# Mutations in a nanobody designed against a Terrilactibacillus amidotransferase

Target, an amidotransferase from Terrilactibacillus: MKVHIIQHVPYESPGLIEDWCHENNHALEIIKQYESDQAPNVEDVEFLVIMGGPMNIYEDNRYPWLTKEKELISDCILQGKNVFGVCLGAQLIADTLGSKIYQNKEKEIGWFPIQKCTDLNVTDHIPQELMVLHWHGDTFTLPDKATRLFESEVCENQGFIYDKHVIGLQFHVEMTEENLKEIVKHSQAEFQEKGDYIQTEQEIMKFTIPKENKTFLFGLLDKMVRK

Starting nanobody, numbered sequentially along the chain: EVQLQESGGGLVQAGGSLRLSCAASGSGVRIYMMGWYRQAPGKQREVVAVIARFGTTNYVDSVKGRFTISRDNAKNTVYLQMNSLKPEDTAVYYCNVLYKRGRVESEWGKGTLVTVSS

Computed backbone of the complex, before any changes:
Amino acid sequence: MKVHIIQHVPYESPGLIEDWCHENNHALEIIKQYESDQAPNVEDVEFLVIMGGPMNIYEDNRYPWLTKEKELISDCILQGKNVFGVCLGAQLIADTLGSKIYQNKEKEIGWFPIQKCTDLNVTDHIPQELMVLHWHGDTFTLPDKATRLFESEVCENQGFIYDKHVIGLQFHVEMTEENLKEIVKHSQAEFQEKGDYIQTEQEIMKFTIPKENKTFLFGLLDKMVRK
Amino acid sequence: EVQLQESGGGLVQAGGSLRLSCAASGSGVRIYMMGWYRQAPGKQREVVAVIARFGTTNYVDSVKGRFTISRDNAKNTVYLQMNSLKPEDTAVYYCNVLYKRGRVESEWGKGTLVTVSS
């Protein structure tokens, strides 16, 4: 399958998603928005992946590429392409589906559990509870006609599926050790805040990245491709 | 407010085992996540292991395979089984819970000393 990954900053790279493409012989093109404003034609896209980033999705004036990216996402959804978003990417998908993006009641930074909300074929390999990496202050309303897939204690909308081919996850399951080091290095200001859902840098870096994150991610992406 | 009672610390020879327990009490609370942290002399407190409501665990690399965290939800108690202990495991071990009584709150135990002799 031809996979296009949109990366917004150098330190929020595709991680295990890139490994998944290589291991499954998917054709991969990584589009680095911080190097150029080129976007693929929707007709050339079979699977669109949207990575995270520090931007606010409503900052089109500051980041003019956001407008074009939202148009690409909307066109991919309308044409029945596979679409998968992580963190900021999930918020961008939700916005194009008519959701409101707003500040969550608690900022989540670190390793905290999510719970599965529903049993679908696309998520049947995923346990009821999973430890995942969180790095967000904003959340979204559930898109109309979407199904909520995941929640956490302080964030009701952690993941959704729309029309079987569109999935957004507010959390990260794509982390490698290298990716984690990079996001921590470039996000030092976040650790100045206090909150019960904000772990220290030492806590975040000392935990073993759960092997279950890879099983979650690869199973999810495989099922999106096979449907 | 949640009250924490820790037990099970002590002196043990390298290669030995200890089991820590921490009981959380308080009316009207839901215990979201429980964990064990440790602080060696002159060091910062560090996480050892955590366990979520449905039993999902995470460990730091240095204890993985040697330590097992578990919880009994009926008793609101978390356990840390520590096997193959090393002198480097010498520390004060603290219980931590995240719980909900209206909003999410955190509580710490007073700590229990584990000394591993070589």
């Amino acid at each position: 399958m031809k996979v296009h990954i949109i990366q917004h900053v150098p330190y929020e790279s595709p991680g295990l998603i890139e490994d998944w493409c290589h291991e499954n012989n998917h054709a991969l093109e990584i589009i680095k928005q911080y190097e150029s404003d080129q976007a693929p034609n929707v007709e050339d896209v079979e699977f669109l992946v949207i990575m995270g980033g520090p931007m606010n999705i409503y900052e089109d004036n500051r980041y003019p590429w956001l407008t074009k990216e939202k148009e690409l996402i909307s066109d991919c959804i309308l044409q029945g392409k596979n679409v998968f978003g992580v963190c900021l990417g999930a918020q961008l998908i939700a916005d194009t589906l008519g959701s409101k993006i707003y500040q969550n009641k608690e900022k989540e930074i670190g390793w905290f559990p999510i719970q599965k909300c529903t049993d679908l074929n696309v998520t049947d390999h995923i346990p009821q509870e999973l430890m995942v990496l969180h790095w967000h202050g904003d959340t979204f309303t559930l898109p109309d006609k979407a199904t909520r897939l995941f929640e956490s204690e302080v964030c009701e909308n952690q993941g959704f599926i729309y029309d079987k081919h569109v999935i957004g996850l507010q959390f990260h399951v794509e982390m490698t050790e290298e990716n984690l080091k990079e996001i921590v290095k470039h996000s030092q200001a976040e650790f100045q805040e206090k909150g019960d859902y904000i772990q220290t840098e030492q806590e975040i870096m000392k935990f073993t990245i759960p092997k279950e994150n890879k099983t979650f991610l690869f199973g999810l992406l495989d099922k999106m491709v096979r449907k | 407010e949640v009250q924490l009672q820790e037990s099970g610390g002590g002196l043990v020879q390298a290669g030995g085992s200890l089991r820590l327990s921490c009981a959380a009490s308080g009316s009207g609370v839901r215990i979201y996540m429980m964990g064990w942290y440790r602080q060696a002399p002159g060091k910062q407190r560090e996480v050892v292991a955590v366990i979520a409501r449905f039993g999902t665990t995470n460990y730091v690399d240095s204890v993985k395979g040697r330590f097992t965290i578990s919880r009994d939800n009926a008793k609101n108690t978390v356990y840390l089984q520590m096997n193959s202990l090393k002198p480097e495991d010498t520390a004060v071990y603290y219980c931590n819970v995240l719980y909900k009584r209206g909003r999410v709150e955190s509580e710490w135990g007073k700590g229990t000393l584990v000394t591993v002799s070589s």

All structures and outcomes are computed rather than measured, with each design judged at its predicted binding interface.

## 1. Lys100 to Phe

Mutating Lys100 to Phe in the nanobody's CDR3 gives a much poorer predicted binder than the starting design. The lysine forms a salt bridge with target Glu153, although it also lies near target Lys105. With phenylalanine, the complex cannot be modelled reliably, suggesting that the lost attraction outweighs any relief from repulsion.

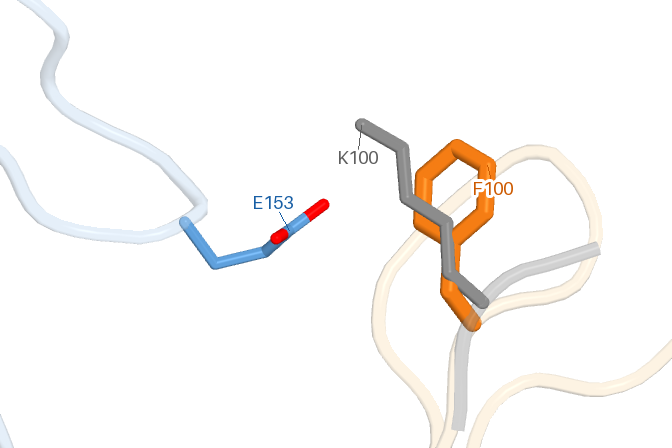
Lys100 to Phe beside target Glu153, with the old side chain in gray, the new one in orange and the target in blue. Dashes in these pictures mark polar contacts in a single prediction; the text counts only contacts that most of the models share.

## 2. Ala52 to Arg

The CDR2 mutation Ala52 to Arg ranks far below the starting design. Alanine rests against target Pro113 and Glu129, whereas the arginine candidate finds no dependable binding position. There is probably too little room against these strands for a long, charged side chain.

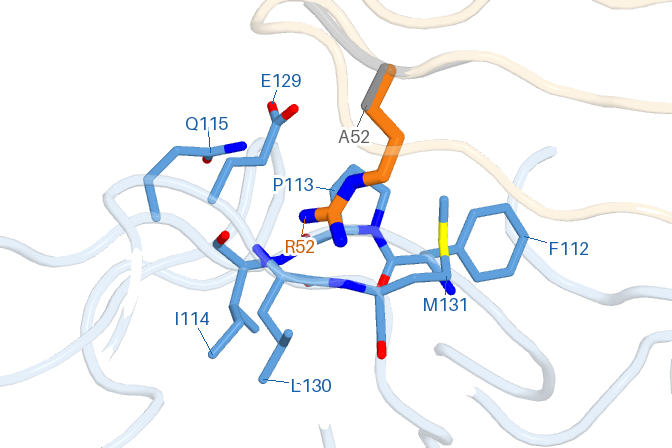
Ala52 to Arg, overlaid on the earlier pose near target Pro113, Gln115 and Glu129.

## 3. Asn58 to Asp

Changing Asn58 to Asp in CDR2 is expected to reduce affinity sharply. Asparagine lies against target Phe207 and hydrogen bonds to the backbone of Thr208, while the mutant's placement is uncertain. Aspartate is similar in shape, so its charge or its inability to donate a hydrogen bond may be responsible.

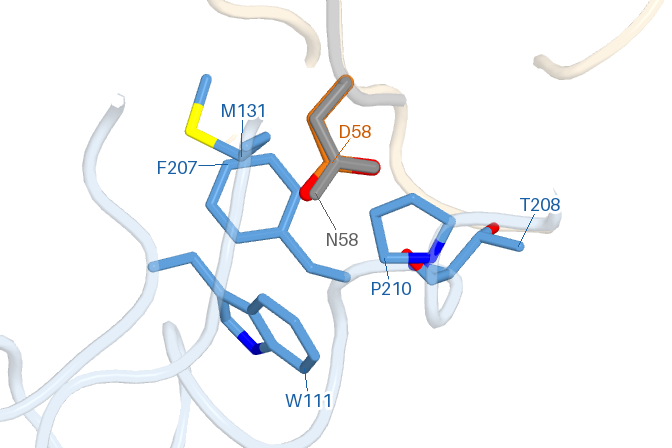
Asn58 to Asp, overlaid on the earlier pose near target Trp111, Phe207 and Thr208.

## 4. Tyr32 to Arg

With Tyr32 to Arg in CDR1, the candidate ranks about level with the starting design, which is retained. Tyrosine contacts target Glu153 and Tyr197. Arginine leaves Tyr197 and forms a salt bridge with Glu153, but nanobody Arg30 loses its own bridge to that residue. Among other shifts, one charge pair appears simply to replace another.

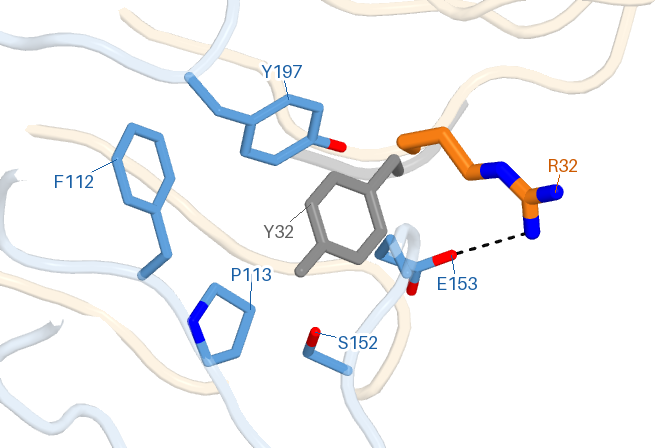
Tyr32 to Arg near target Phe112, Glu153 and Tyr197.

## 5. Tyr32 to Phe

Tyr32 to Phe yields a much better predicted binder and becomes the best design so far. The ring still meets target Glu153 and Tyr197, and may sit more comfortably without a polar hydroxyl. In CDR3, Lys100 gains packing against Glu153 and a hydrogen bond to its backbone, while Arg103 moves its salt bridge from target Asp196 to Glu106. Part of the benefit may therefore be indirect.

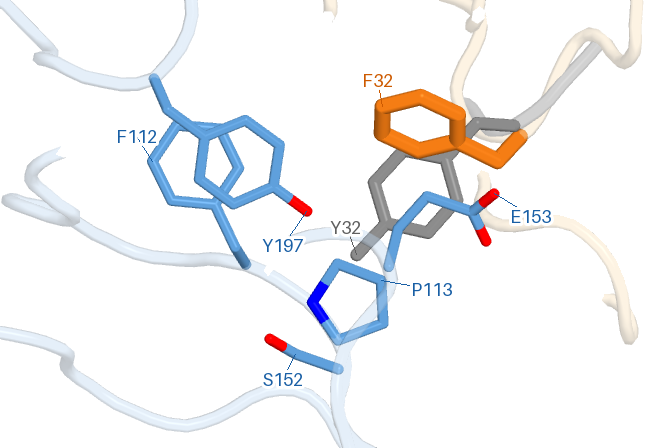
Tyr32 to Phe near target Pro113, Glu153 and Tyr197.

## 6. Val104 to Leu

Made on the Phe32 design, Val104 to Leu in CDR3 underperforms markedly in silico. Valine touches target Val154 and Tyr197, and its backbone hydrogen bonds to Glu106. Leucine keeps only the Tyr197 contact, and nanobody Lys100 stops packing against target Glu153. The longer side chain may displace the loop.

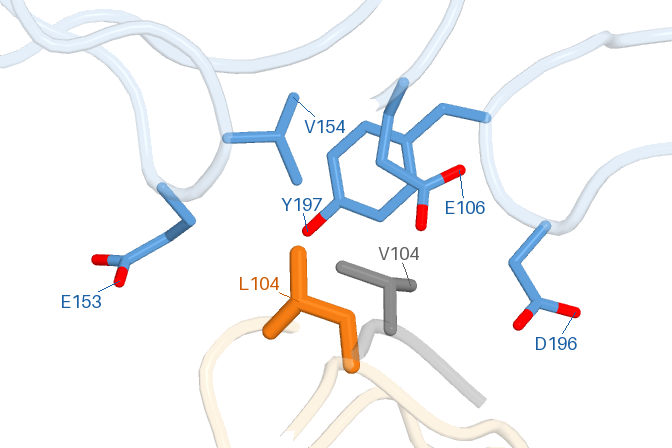
Val104 to Leu near target Glu106, Val154 and Tyr197.

## 7. Thr56 to Trp

The candidate carrying Thr56 to Trp in CDR2 is expected to be a far weaker binder. Threonine hydrogen bonds to target Glu129 and lies along the strand from Glu129 to Met131. No reliable arrangement emerges with tryptophan, whose bulk plausibly prevents this close approach.

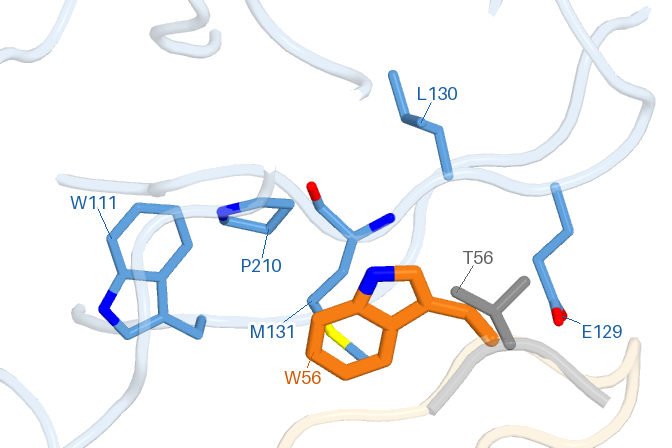
Thr56 to Trp, overlaid on the earlier pose near target Glu129, Leu130 and Met131.

## 8. Asn58 to Tyr

Asn58 to Tyr ranks much lower than the best design so far. Tyrosine keeps the contact with target Phe207 but gives up the hydrogen bond to the Thr208 backbone. Despite some new packing elsewhere, framework residues Tyr37 and Val47 lose their hold on target Glu203. Together with the aspartate result, this suggests a preference for a compact, neutral side chain.

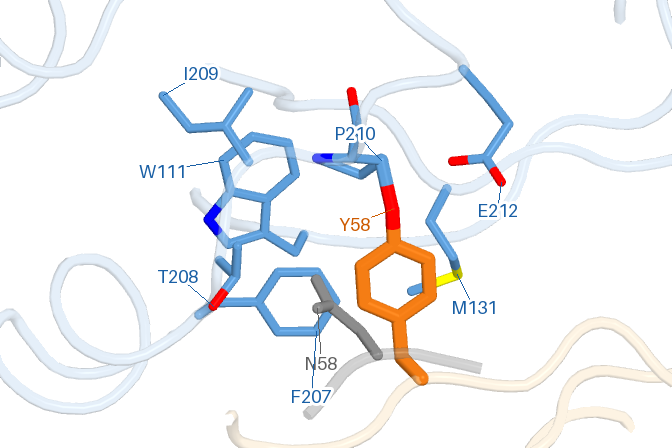
Asn58 to Tyr near target Phe207, Thr208 and Pro210.

## 9. Phe32 to Trp

A large drop in affinity is expected from Phe32 to Trp. Phenylalanine fits against target Glu153 and Tyr197, but the tryptophan complex is too uncertain for its contacts to be read. Aromatic character alone seems insufficient, and the larger ring system may exceed the available space.

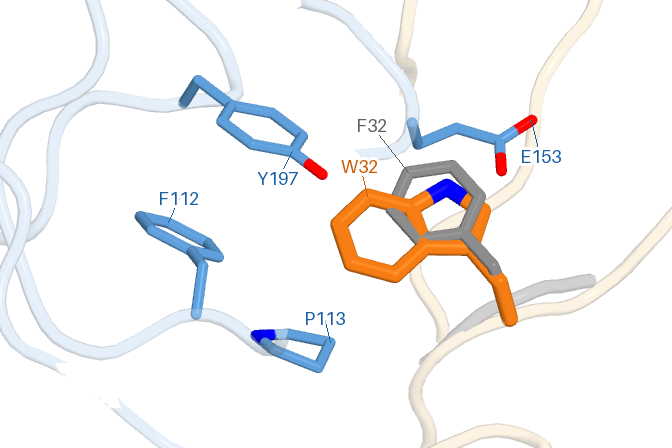
Phe32 to Trp near target Phe112, Glu153 and Tyr197.

## 10. Arg30 to Ser

In CDR1, Arg30 to Ser makes a far poorer predicted binder. Arginine forms a salt bridge with target Glu153, which a short, neutral serine cannot reproduce. The candidate lacks a well-defined binding mode, consistent with this charge helping to position CDR1.

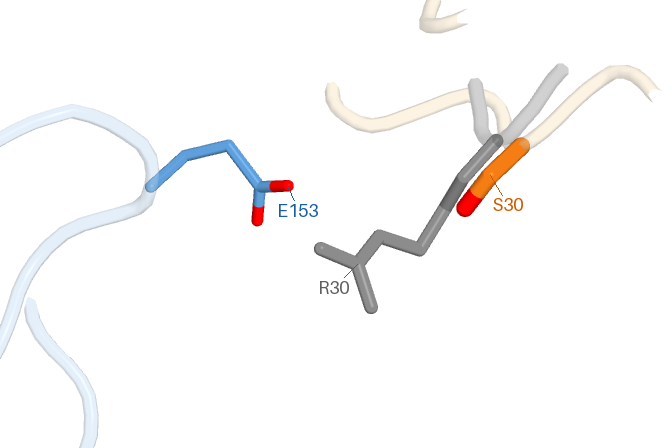
Arg30 to Ser, overlaid on the earlier pose beside target Glu153.

## 11. Leu98 to Ser

The CDR3 mutation Leu98 to Ser underperforms by a wide margin in silico. Leucine leans on target Phe112, whereas serine makes no consistent contact. Further along CDR3, Arg103 loses its salt bridge with target Glu106, and Ser106 its hydrogen bond to target Asp196. Hydrophobic bulk here may support the whole loop.

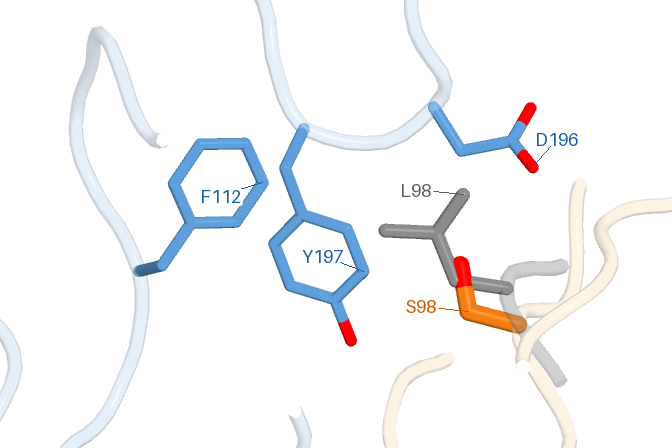
Leu98 to Ser near target Phe112, Asp196 and Tyr197.

## 12. Phe54 to Leu

Phe54 to Leu in CDR2 is expected to enhance affinity, and it joins Phe32 in the best design so far. Leucine preserves the packing and backbone hydrogen bond with target Glu129, while exchanging a contact with Gln115 for one with Gln128. Nanobody Ala52 regains contact with Glu129, although Lys100 loses its packing against target Glu153. The smaller side chain may let CDR2 settle better along the target strand.

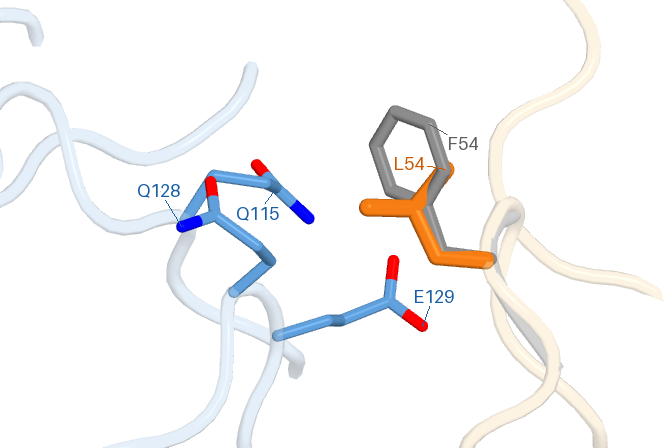
Phe54 to Leu near target Gln115, Gln128 and Glu129.

## 13. Arg101 to Gly

Arg101 to Gly in CDR3 ranks lower than the design carrying Phe32 and Leu54. Neither arginine nor glycine touches the target consistently, and nanobody Arg103 even gains a salt bridge with target Asp196. The contacts do not explain the decline, though added loop flexibility is one possibility.

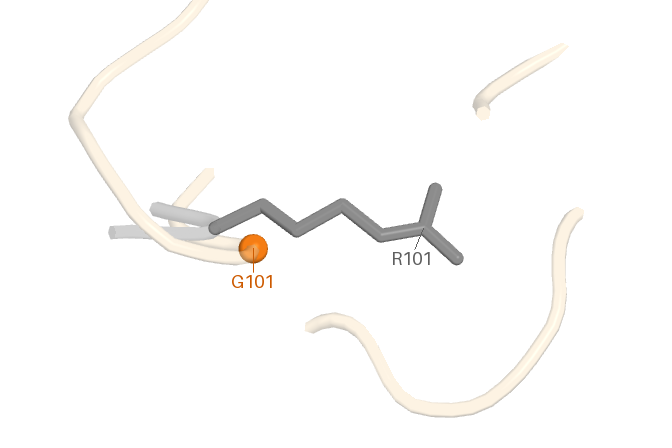
Arg101 to Gly, with no target residue near enough to be drawn.

## 14. Phe32 to Lys

With Phe32 to Lys, the nanobody is expected to be a much weaker binder. Like arginine at this position, lysine pairs with target Glu153 and leaves Tyr197, while nanobody Arg30 loses its salt bridge. The backbones of CDR2 residues Arg53 and Gly55 also lose hydrogen bonds to target Glu129. A positive charge here seems to compete with Arg30 while sacrificing the fit of the phenyl ring.

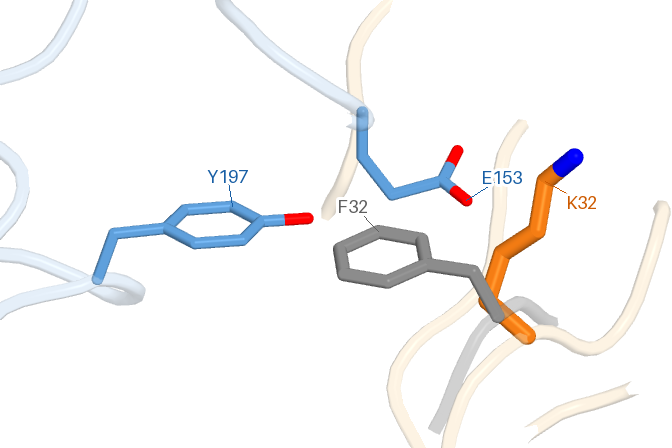
Phe32 to Lys near target Glu153 and Tyr197.

## 15. Thr56 to Val

Thr56 to Val leaves predicted affinity essentially unchanged and is not carried forward. Valine loses threonine's side-chain hydrogen bonding to target Glu129, but keeps the bond from its own backbone and the packing along Glu129, Leu130 and Met131. Set beside the tryptophan result, this implies that size and shape matter more than the hydroxyl.

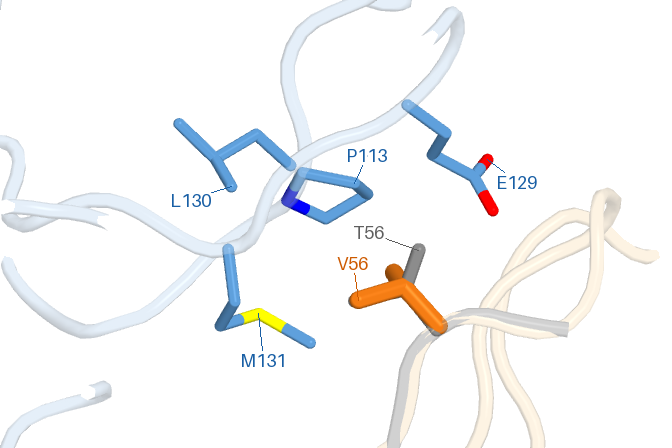
Thr56 to Val near target Glu129, Leu130 and Met131.

## 16. Leu98 to Ile

The Leu98 to Ile candidate ranks on a par with the best design so far, so leucine stays. The side chain's contact shifts from target Phe112 to Tyr197. Nanobody Ser106 gains packing against target Asp196, while some contacts with target Glu129 and Glu153 disappear. Given the serine result, a hydrophobic side chain appears more important than which aromatic residue it meets.

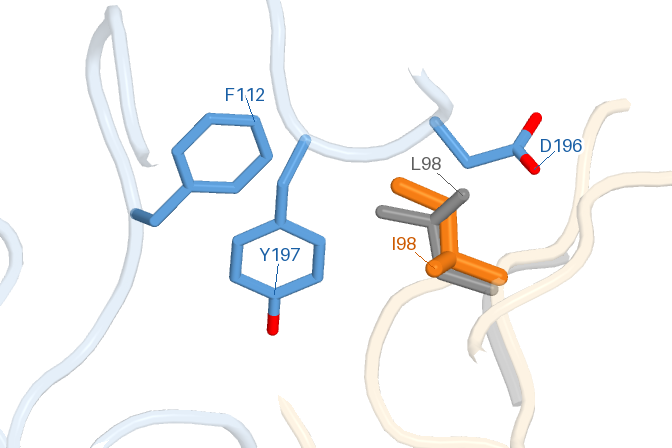
Leu98 to Ile near target Phe112, Asp196 and Tyr197.

## Final design and target preferences

The best design overall combines Tyr32 to Phe with Phe54 to Leu. It is a far better predicted binder than the starting nanobody, and its interface is modelled with confidence.

Final sequence: EVQLQESGGGLVQAGGSLRLSCAASGSGVRIFMMGWYRQAPGKQREVVAVIARLGTTNYVDSVKGRFTISRDNAKNTVYLQMNSLKPEDTAVYYCNVLYKRGRVESEWGKGTLVTVSS

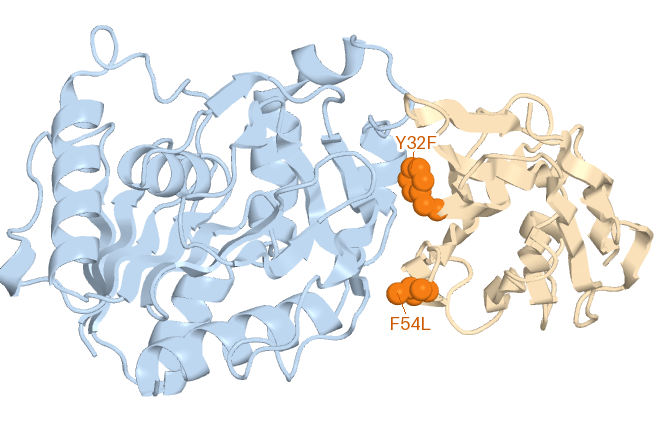
The final complex, with the target in pale blue, the nanobody in pale orange and the Phe32 and Leu54 side chains as orange spheres.

Around target Glu153 and Tyr197, the predictions favor positive charges at nanobody positions 30 and 100, with phenylalanine at 32 in preference to tyrosine, tryptophan or a further positive charge. In CDR3, they favor leucine or isoleucine over serine at 98, valine over leucine at 104, and arginine over glycine at 101.

Along the target strand containing Glu129, the CDR2 backbone supplies much of the hydrogen bonding, and modest side chains are preferred: alanine at 52, leucine at 54, and threonine or valine at 56. Near target Phe207, nanobody position 58 does better with asparagine than with aspartate or tyrosine. Nanobody Tyr37, Glu46, Val47 and Tyr59 extend the interface across target Glu203 to Thr208, although their individual contributions are untested.

Overall, the predictions favor small refinements of hydrophobic shape that preserve backbone hydrogen bonds. They disfavor adding bulk at close contacts, stripping the hydrophobic side chain from position 98, and removing the positive charges that face target Glu153.